Interviewer: What is the target?

Designer: Diphthamide biosynthesis protein 3, from Opisthokonta, or possibly one domain of it. The site includes Y19 and E20, the H28 region, the stretch from K37 to F45, and a loop carrying S64, C65 and L67.

Interviewer: The target's sequence is: MENIIDYDVYFDEEFISFYEEVRLSKFHFDKEKQIYKYLCPCGDFFQISLEELEEGENVAKCPSCSLIVLVITE

The starting antibody Fv is: VH: EVQLVESGGGLVKPGGSLRLSCAASGFTVRDYFMHWVRQAPGKGLEWVSSITRVRGFKYYADSVKGRFTISRDNSGNSLFLQMNSLRVEDTAVYYCARLDYTFDDDDEPRFTWNWGQGTLVTVSS VL: QSVLTQTPSASGTPGQRVTISCSGSRSIIDNHHVYWFQQFPGAAPQLLIYRADQRASGVPARFSGSKSDTSASLAISGLRSEDEAHYYCAAQDKSTFRLVFGGGTKVTVL

Predicted starting complex, target first:
Amino acid sequence: MENIIDYDVYFDEEFISFYEEVRLSKFHFDKEKQIYKYLCPCGDFFQISLEELEEGENVAKCPSCSLIVLVITE
Amino acid sequence: EVQLVESGGGLVKPGGSLRLSCAASGFTVRDYFMHWVRQAPGKGLEWVSSITRVRGFKYYADSVKGRFTISRDNSGNSLFLQMNSLRVEDTAVYYCARLDYTFDDDDEPRFTWNWGQGTLVTVSS
Amino acid sequence: QSVLTQTPSASGTPGQRVTISCSGSRSIIDNHHVYWFQQFPGAAPQLLIYRADQRASGVPARFSGSKSDTSASLAISGLRSEDEAHYYCAAQDKSTFRLVFGGGTKVTVL
């Protein structure tokens, strides 16, 4: 007797696990570099540029580790 | 005005359990990286555990993983360390600590660590 | 896994320069956020240096930090009697976020 196979197994290679979801108002804006910064647990900063935000990007990345945060604009 | 006050230390036998508390004032615990760091008598500092702000991801030293649990309480503004299966080598003063940062006028980060006074845990038969 | 090795002691007379070393592997120093802490007897540690060479707020300029491929250093210029304390380097792993402390250096002012 064959076992029933669960065909509802869901594979989502595009699932993104954000470390945190952060309002843009919580970021520090570096006026000279035009970059928003937010502290990373690794001791560096999640960064997203003003240009990236204006182009519709909403993910800030840490240059020193693999963590990412979702930027919530309001 | 930032203040951290540890409590819950004491004498316990090997294999026993103890719960440490760190009462915070002047800030909201949930919003900061929080750490437990211990120091055995006459020895150096040893990192024990951390909890990240907001989402509260938890990290442990290999020497305590599976035996210790870091947690926090939103209503009581406190950090905790549940210590199970205690061993003689867990004997130490336990500090809680907060990591914070600000930006100066030049947009450069300035890091701050705030430490409690510590609470002594003695594991002895 | 990571091990930081510190000089166990250092001494000087008032006004001298004292240097404390903290040695690790290249992967430790390159892949970690480096701190220096000062601890007086009976007290909790205090932050002196972060990011290997940045002084914490309120720390006098006679304290300075630096790093190389496999080590970090803390220097105390113009040594004062109040600098007698234990000094710890610490490294926070950028990938695992674990923190490791060196064994500490006792600075004695003669």
């Amino acid at each position: 007797m064959e076992n029933i196979i669960d065909y509802d197994v869901y594979f989502d290679e595009e699932f993104i696990s954000f470390y945190e979801e952060v309002r843009l108002s919580k970021f520090h804006f570096d006026k000279e570099k035009q970059i928003y910064k937010y502290l990373c647990p690794c001791g560096d900063f999640f960064q997203i540029s003003l240009e990236e935000l204006e182009e519709g990007e909403n993910v800030a990345k840490c240059p020193s580790c693999s963590l990412i945060v979702l930027v919530i604009t309001e | 005005e930032v203040q951290l006050v540890e409590s819950g230390g004491g004498l316990v036998k090997p294999g026993g359990s103890l719960r440490l508390s760190c009462a915070a004032s002047g800030f909201t615990v949930r919003d900061y990286f929080m750490h437990w760091v211990r120091q055995a008598p006459g020895k150096g500092l040893e990192w024990v555990s951390s909890i990240t702000r907001v989402r509260g991801f938890k990290y442990y030293a290999d020497s305590v993983k599976g035996r210790f649990t870091i947690s926090r309480d939103n209503s009581g503004n406190s950090l905790f360390l549940q210590m199970n299966s205690l061993r003689v080598e867990d004997t130490a003063v336990y500090y809680c600590a907060r990591l914070d940062y600000t930006f100066d006028d030049d947009d450069e980060p300035r890091f701050t660590w705030n430490w409690g006074q510590g609470t002594l845990v003695t594991v002895s038969s | 896994q990571s091990v930081l090795t510190q000089t166990p002691s250092a001494s000087g007379t008032p006004g001298q320069r004292v240097t404390i070393s903290c040695s690790g592997s290249r992967s430790i120093i390159d892949n970690h956020h480096v701190y220096w802490f000062q601890q007086f007897p009976g007290a909790a540690p205090q932050l002196l240096i972060y990011r290997a060479d940045q002084r914490a707020s309120g720390v006098p300029a006679r304290f300075s930090g630096s790093k190389s491929d496999t080590s970090a250093s803390l220097a105390i210029s113009g040594l004062r009697s109040e600098d007698e304390a234990h000094y710890y380097c610490a490294a926070q792993d950028k990938s695992t976020f674990r923190l490791v402390f060196g064994g500490g250096t006792k600075v004695t002012v003669l």

How should we read the results?

Designer: Structures and changes in binding are all computed, not measured. HC and LC mark the antibody's heavy and light chains, each numbered sequentially; unmarked residues belong to the target. Each candidate is compared with the parent, the best design so far.

Interviewer: Take HC Y101K, in CDR-H3. The tyrosine rests on L39 and F45 and hydrogen-bonds to the L39 backbone.

Designer: It is expected to hurt badly. No reliable pose emerges, so the new contacts are unknown. A charged lysine is probably a poor substitute for a ring on this hydrophobic patch.

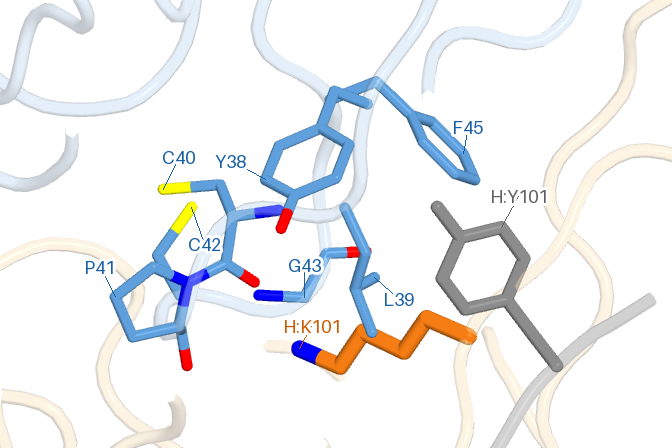
HC Y101K on the parent's pose near L39 and F45, with the old side chain gray, the new orange and target residues blue. Each close-up shows one of several predicted models, with close polar atoms joined by dashes; a bond that most other predictions lack is treated as absent in the text.

Interviewer: What about HC F33D + F103M + F111I? HC F33 covers L39, C40 and P41; HC F103 meets H28, K37 and F45; HC F111 touches L39 and F45.

Designer: The calculation disfavors it, and the pose is uncertain. Stripping rings from a largely nonpolar surface may be the cost, but no single change can be blamed.

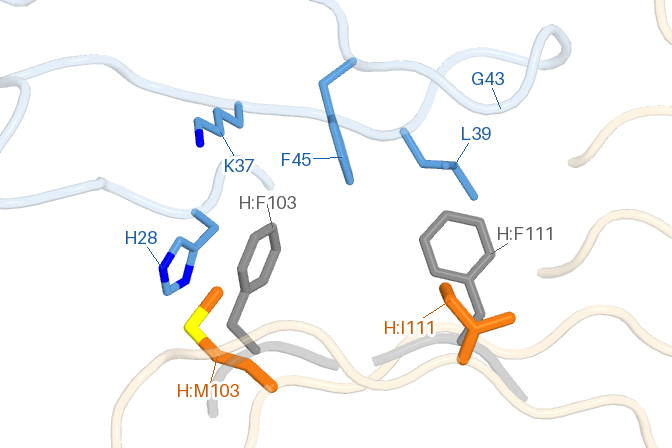
HC F103M + F111I on the parent's pose near H28, K37, L39 and F45.

Interviewer: And HC D107L + P109D? The aspartate hydrogen-bonds to H28 and the K31 backbone, close to the like-charged D30. The proline sits on F45.

Designer: That pair is strongly disfavored, with no dependable pose. One possibility is that an acid suits F45 poorly, and losing proline may also loosen CDR-H3.

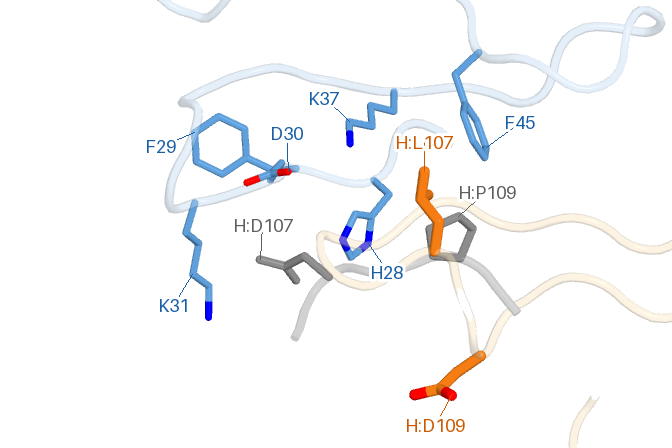
HC D107L + P109D on the parent's pose near H28, D30 and F45.

Interviewer: Consider HC R53Q + HC F57T + LC H33K. The arginine forms a salt bridge with E20 and hydrogen-bonds to Y38 and the L39 backbone. The phenylalanine touches Y19, and the histidine bonds to the G43 backbone.

Designer: This is expected to help, and becomes the parent. HC Q53 and HC T57 only graze the target, but LC K33 pairs with D44 and lies against G43 and F45. HC R55 now reaches Y19, and HC Y59 reaches P41. The new charge pair may offset the lost one, though the credit can't be divided.

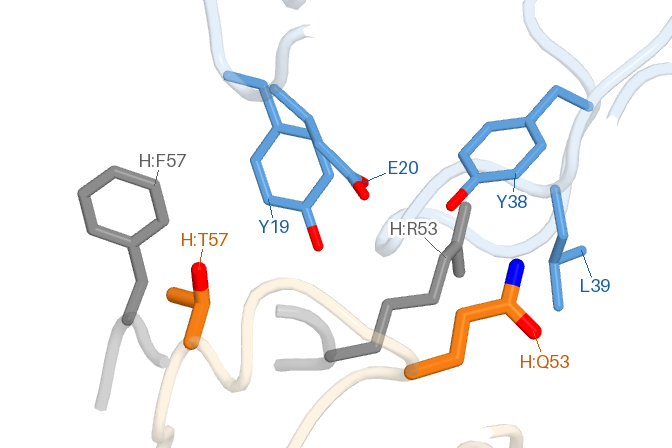
HC R53Q + F57T beside Y19, E20, Y38 and L39.

Interviewer: How about HC V54L + Y59P + Y101F? The valine brushes E20 and Y38, HC Y59 touches P41, and HC Y101 covers L39 and F45.

Designer: The calculation strongly disfavors it. The pose shifts: the leucine meets E20 and V22 and the phenylalanine keeps L39 and F45, but the proline leaves P41 and HC R55 loses Y19. Proline may distort the CDR-H2 region.

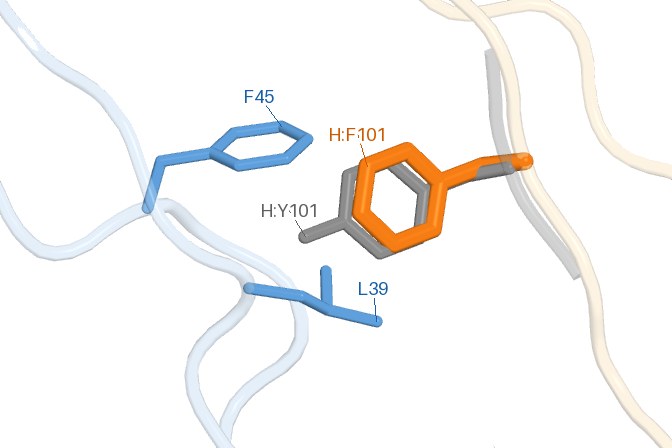
HC Y101F by L39 and F45, with the parent laid onto the new pose.

Interviewer: Then HC F103E + LC K94W? The ring spans H28, K37 and F45, while the lysine touches C42 and S64.

Designer: Expect it to hurt considerably. The binder moves, the glutamate retains only H28, and the tryptophan only C42. HC D107 also loses its bond to H28. Losing aromatic cover over F45 plausibly contributes.

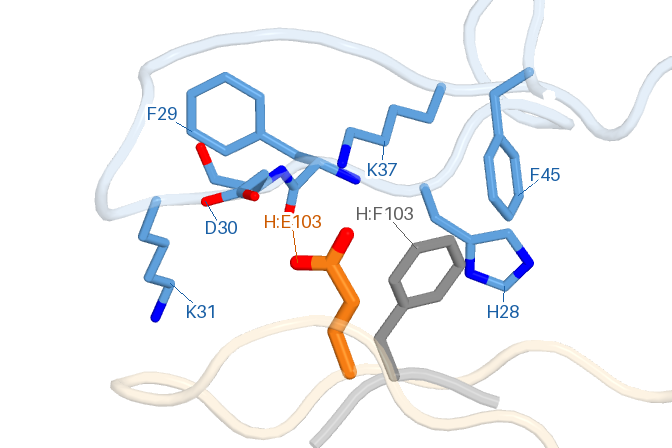
HC F103E near H28, K37 and F45.

Interviewer: What does LC N31S do? That CDR-L1 asparagine hydrogen-bonds to the C42 backbone.

Designer: The calculation is indifferent, so the parent stays. Serine makes no lasting contact, while HC Y101 regains its bond to the L39 backbone. The asparagine's bond seems dispensable.

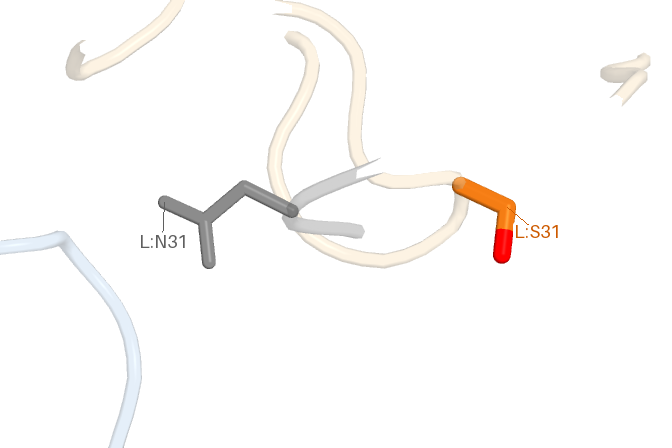
LC N31S, with the parent laid onto the new pose and no target residue close enough to draw.

Interviewer: And HC T52I + LC F97L? The threonine bonds to Y19 and touches P41. The phenylalanine, in CDR-L3, contacts P41, C42, C65 and L67.

Designer: Together they are expected to hurt. Isoleucine touches Y19 without the hydrogen bond, and leucine gives up C65 and L67. The smaller side chain may underfill that patch, although its effect isn't isolated.

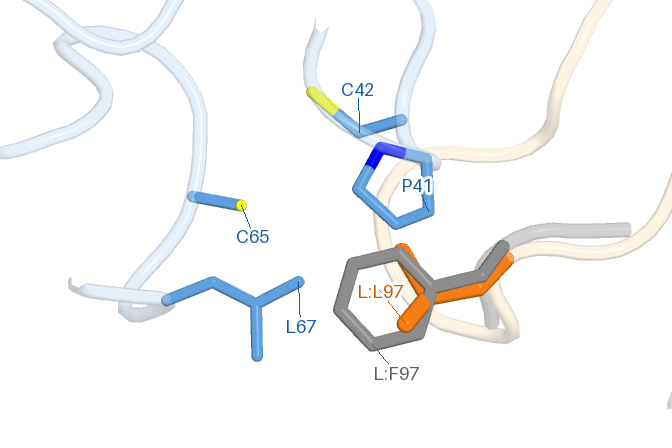
LC F97L against P41, C42, C65 and L67.

Interviewer: Take LC D53T + Q92T. The aspartate has no stable contact, and the glutamine lies against C42 and G43.

Designer: The calculation favors this pair, and it is carried forward. LC T53 remains off the target and LC T92 keeps C42. LC K33 gains C42 and HC Y101 bonds to the L39 backbone, while LC N31 and LC K94 loosen from C42. The contacts offer no clear explanation, though removing negative charge might suit this acidic target.

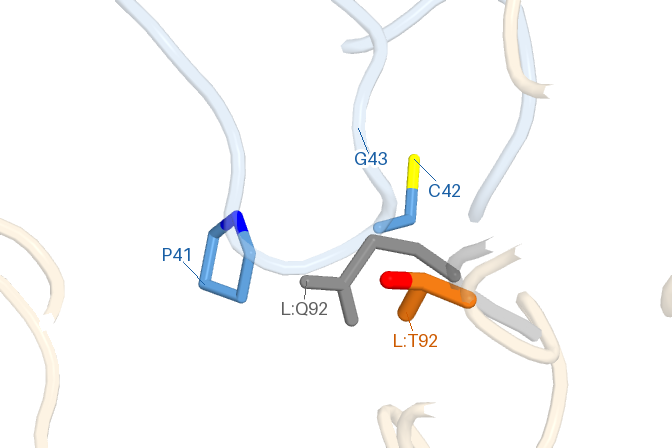
LC Q92T near P41, C42 and G43.

Interviewer: What of HC D100N + LC K94T + LC F97L? The aspartate holds no contact, the lysine skims C42, S64 and C65, and the ring still covers P41, C42, C65 and L67.

Designer: This candidate is disfavored. The asparagine stays clear, threonine settles on C42 and S64, and leucine loses P41 and C65. Thinner coverage by leucine is again a suspect, though so is losing the lysine.

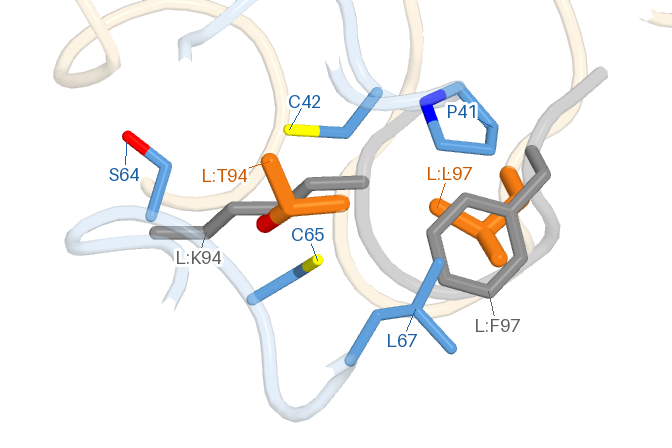
LC F97L + K94T near P41, C42, S64, C65 and L67.

Interviewer: And LC K94F alone, replacing that light touch on C42, S64 and C65?

Designer: It is expected to hurt. The ring rests on C42, so a lack of packing doesn't explain it. Lysine's charge or flexibility may matter, which would fit the tryptophan and threonine candidates too.

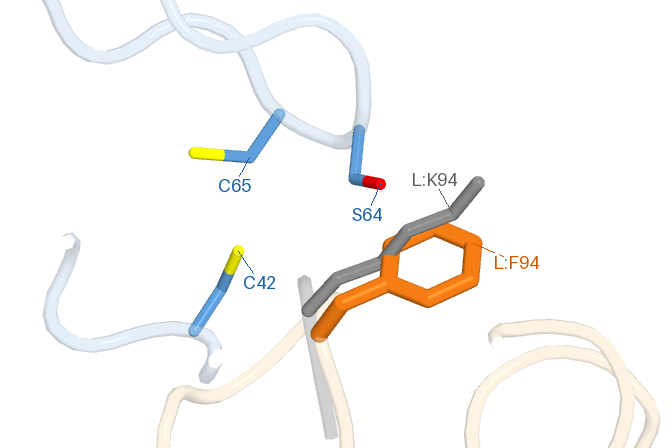
LC K94F beside C42, S64 and C65.

Interviewer: Consider HC T52V + P109Y. The threonine touches and hydrogen-bonds to Y19, and the proline rests on F45.

Designer: The calculation disfavors it heavily. Valine scarcely reaches Y19. Tyrosine keeps F45, but HC F111 loses it, and HC Y101 loses its backbone bond to L39. The bulky replacement for proline may disturb how CDR-H3 seats its rings.

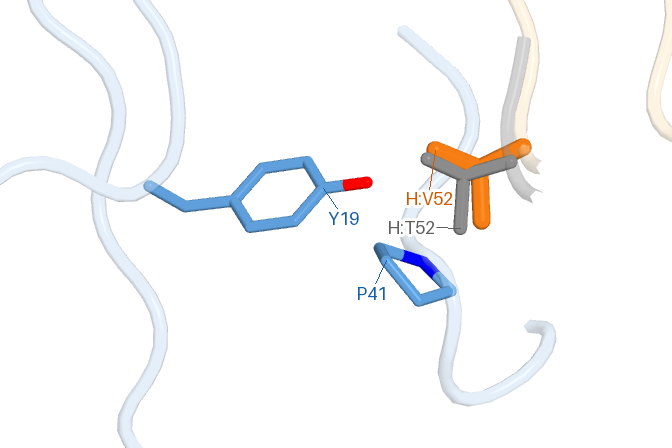
HC T52V near Y19 and P41.

Interviewer: What about HC T102E + D105E? The threonine has no regular contact, and the aspartate just brushes K31.

Designer: They are expected to make little difference, and aren't kept. Neither glutamate engages the target, so both probably face solvent.

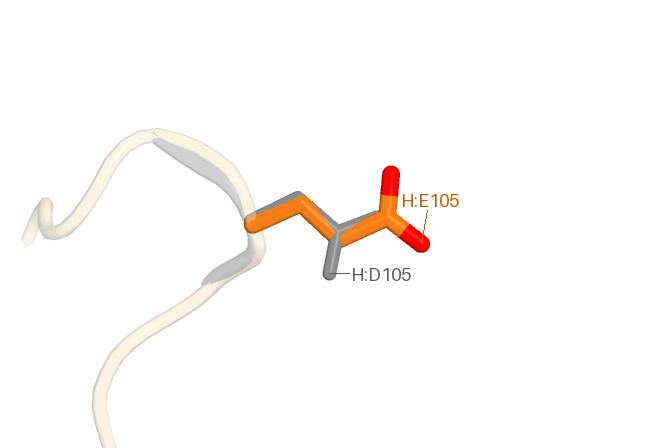
HC D105E, with no target residue close enough to draw.

Interviewer: How does HC V54D fare? This CDR-H2 valine is only in faint contact with E20 and Y38.

Designer: It is expected to help, giving a new parent. The aspartate forms a salt bridge with K26 and a hydrogen bond to Y38. HC D31 also pairs with K26, and HC R55 gains a backbone bond with E20. These polar links apparently outweigh having the like-charged E20 nearby.

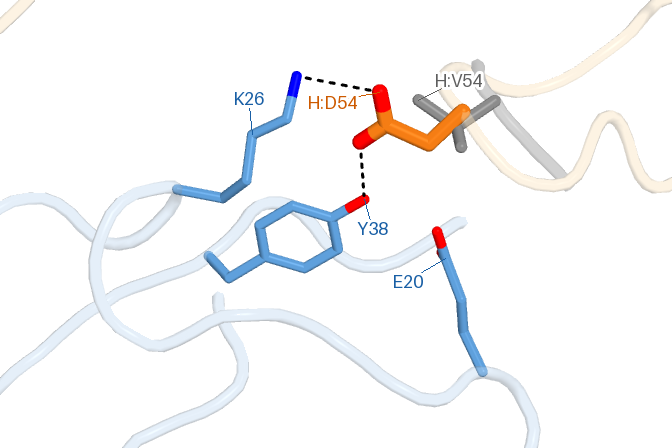
HC V54D among E20, K26 and Y38.

Interviewer: Then HC T52M + D107M? The threonine bonds to Y19, and the aspartate bonds to H28 while sitting against D30.

Designer: The calculation favors them, and both are kept. HC M52 lies on P41, HC M107 lies on H28 and D30, and HC Q53 gains a bond to the L39 backbone. Flexible nonpolar packing and relief of repulsion from D30 may both contribute. Isoleucine and valine at HC 52 and leucine at HC 107 came with other changes, so methionine's advantage over them is unproven.

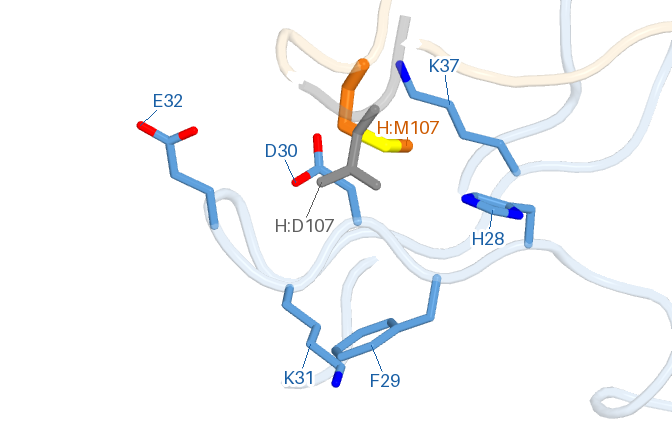
HC D107M near H28, D30 and K31.

Interviewer: And HC F33P, in CDR-H1, where the ring covers L39, C40 and P41?

Designer: It comes out about neutral, so the parent stands. Proline keeps only L39, suggesting that this ring's wider reach isn't essential here.

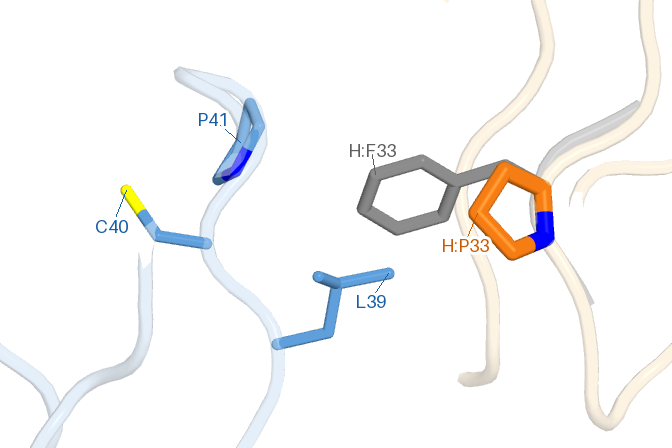
HC F33P beside L39, C40 and P41.

Interviewer: Which design is best overall?

Designer: The one with HC T52M + R53Q + V54D + F57T + D107M and LC H33K + D53T + Q92T. It is strongly favored over the start, with a confidently predicted interface.

Its sequence is: VH: EVQLVESGGGLVKPGGSLRLSCAASGFTVRDYFMHWVRQAPGKGLEWVSSIMQDRGTKYYADSVKGRFTISRDNSGNSLFLQMNSLRVEDTAVYYCARLDYTFDDDMEPRFTWNWGQGTLVTVSS VL: QSVLTQTPSASGTPGQRVTISCSGSRSIIDNHKVYWFQQFPGAAPQLLIYRATQRASGVPARFSGSKSDTSASLAISGLRSEDEAHYYCAATDKSTFRLVFGGGTKVTVL

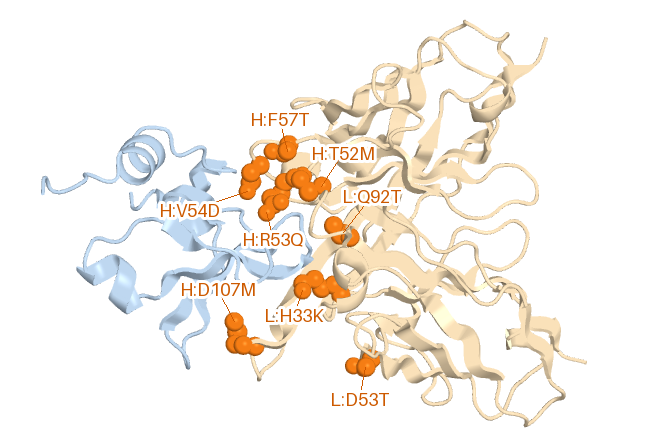
The final complex, with the target pale blue, the binder pale orange and side chains differing from the start as orange spheres.

Interviewer: So what does this target want from a binder?

Designer: The predictions favor a nonpolar center with matched charges around it. Keep rings at HC Y101, HC F103 and HC F111 over F45 and its neighbors, with HC P109 alongside, and keep LC F97 over P41, C42, C65 and L67.

At the rim, the clearest single gain is an acid at HC 54, facing K26 and Y38. Lysine at LC 33 near D44, a compact threonine at LC 92, and methionines at HC 52 and HC 107 are favored only as parts of combinations.

The predictions argue against charges on the L39 and F45 patch and against an aromatic replacement for LC K94. More tentatively, avoid shrinking LC F97, replacing HC P109 or putting proline at HC 59.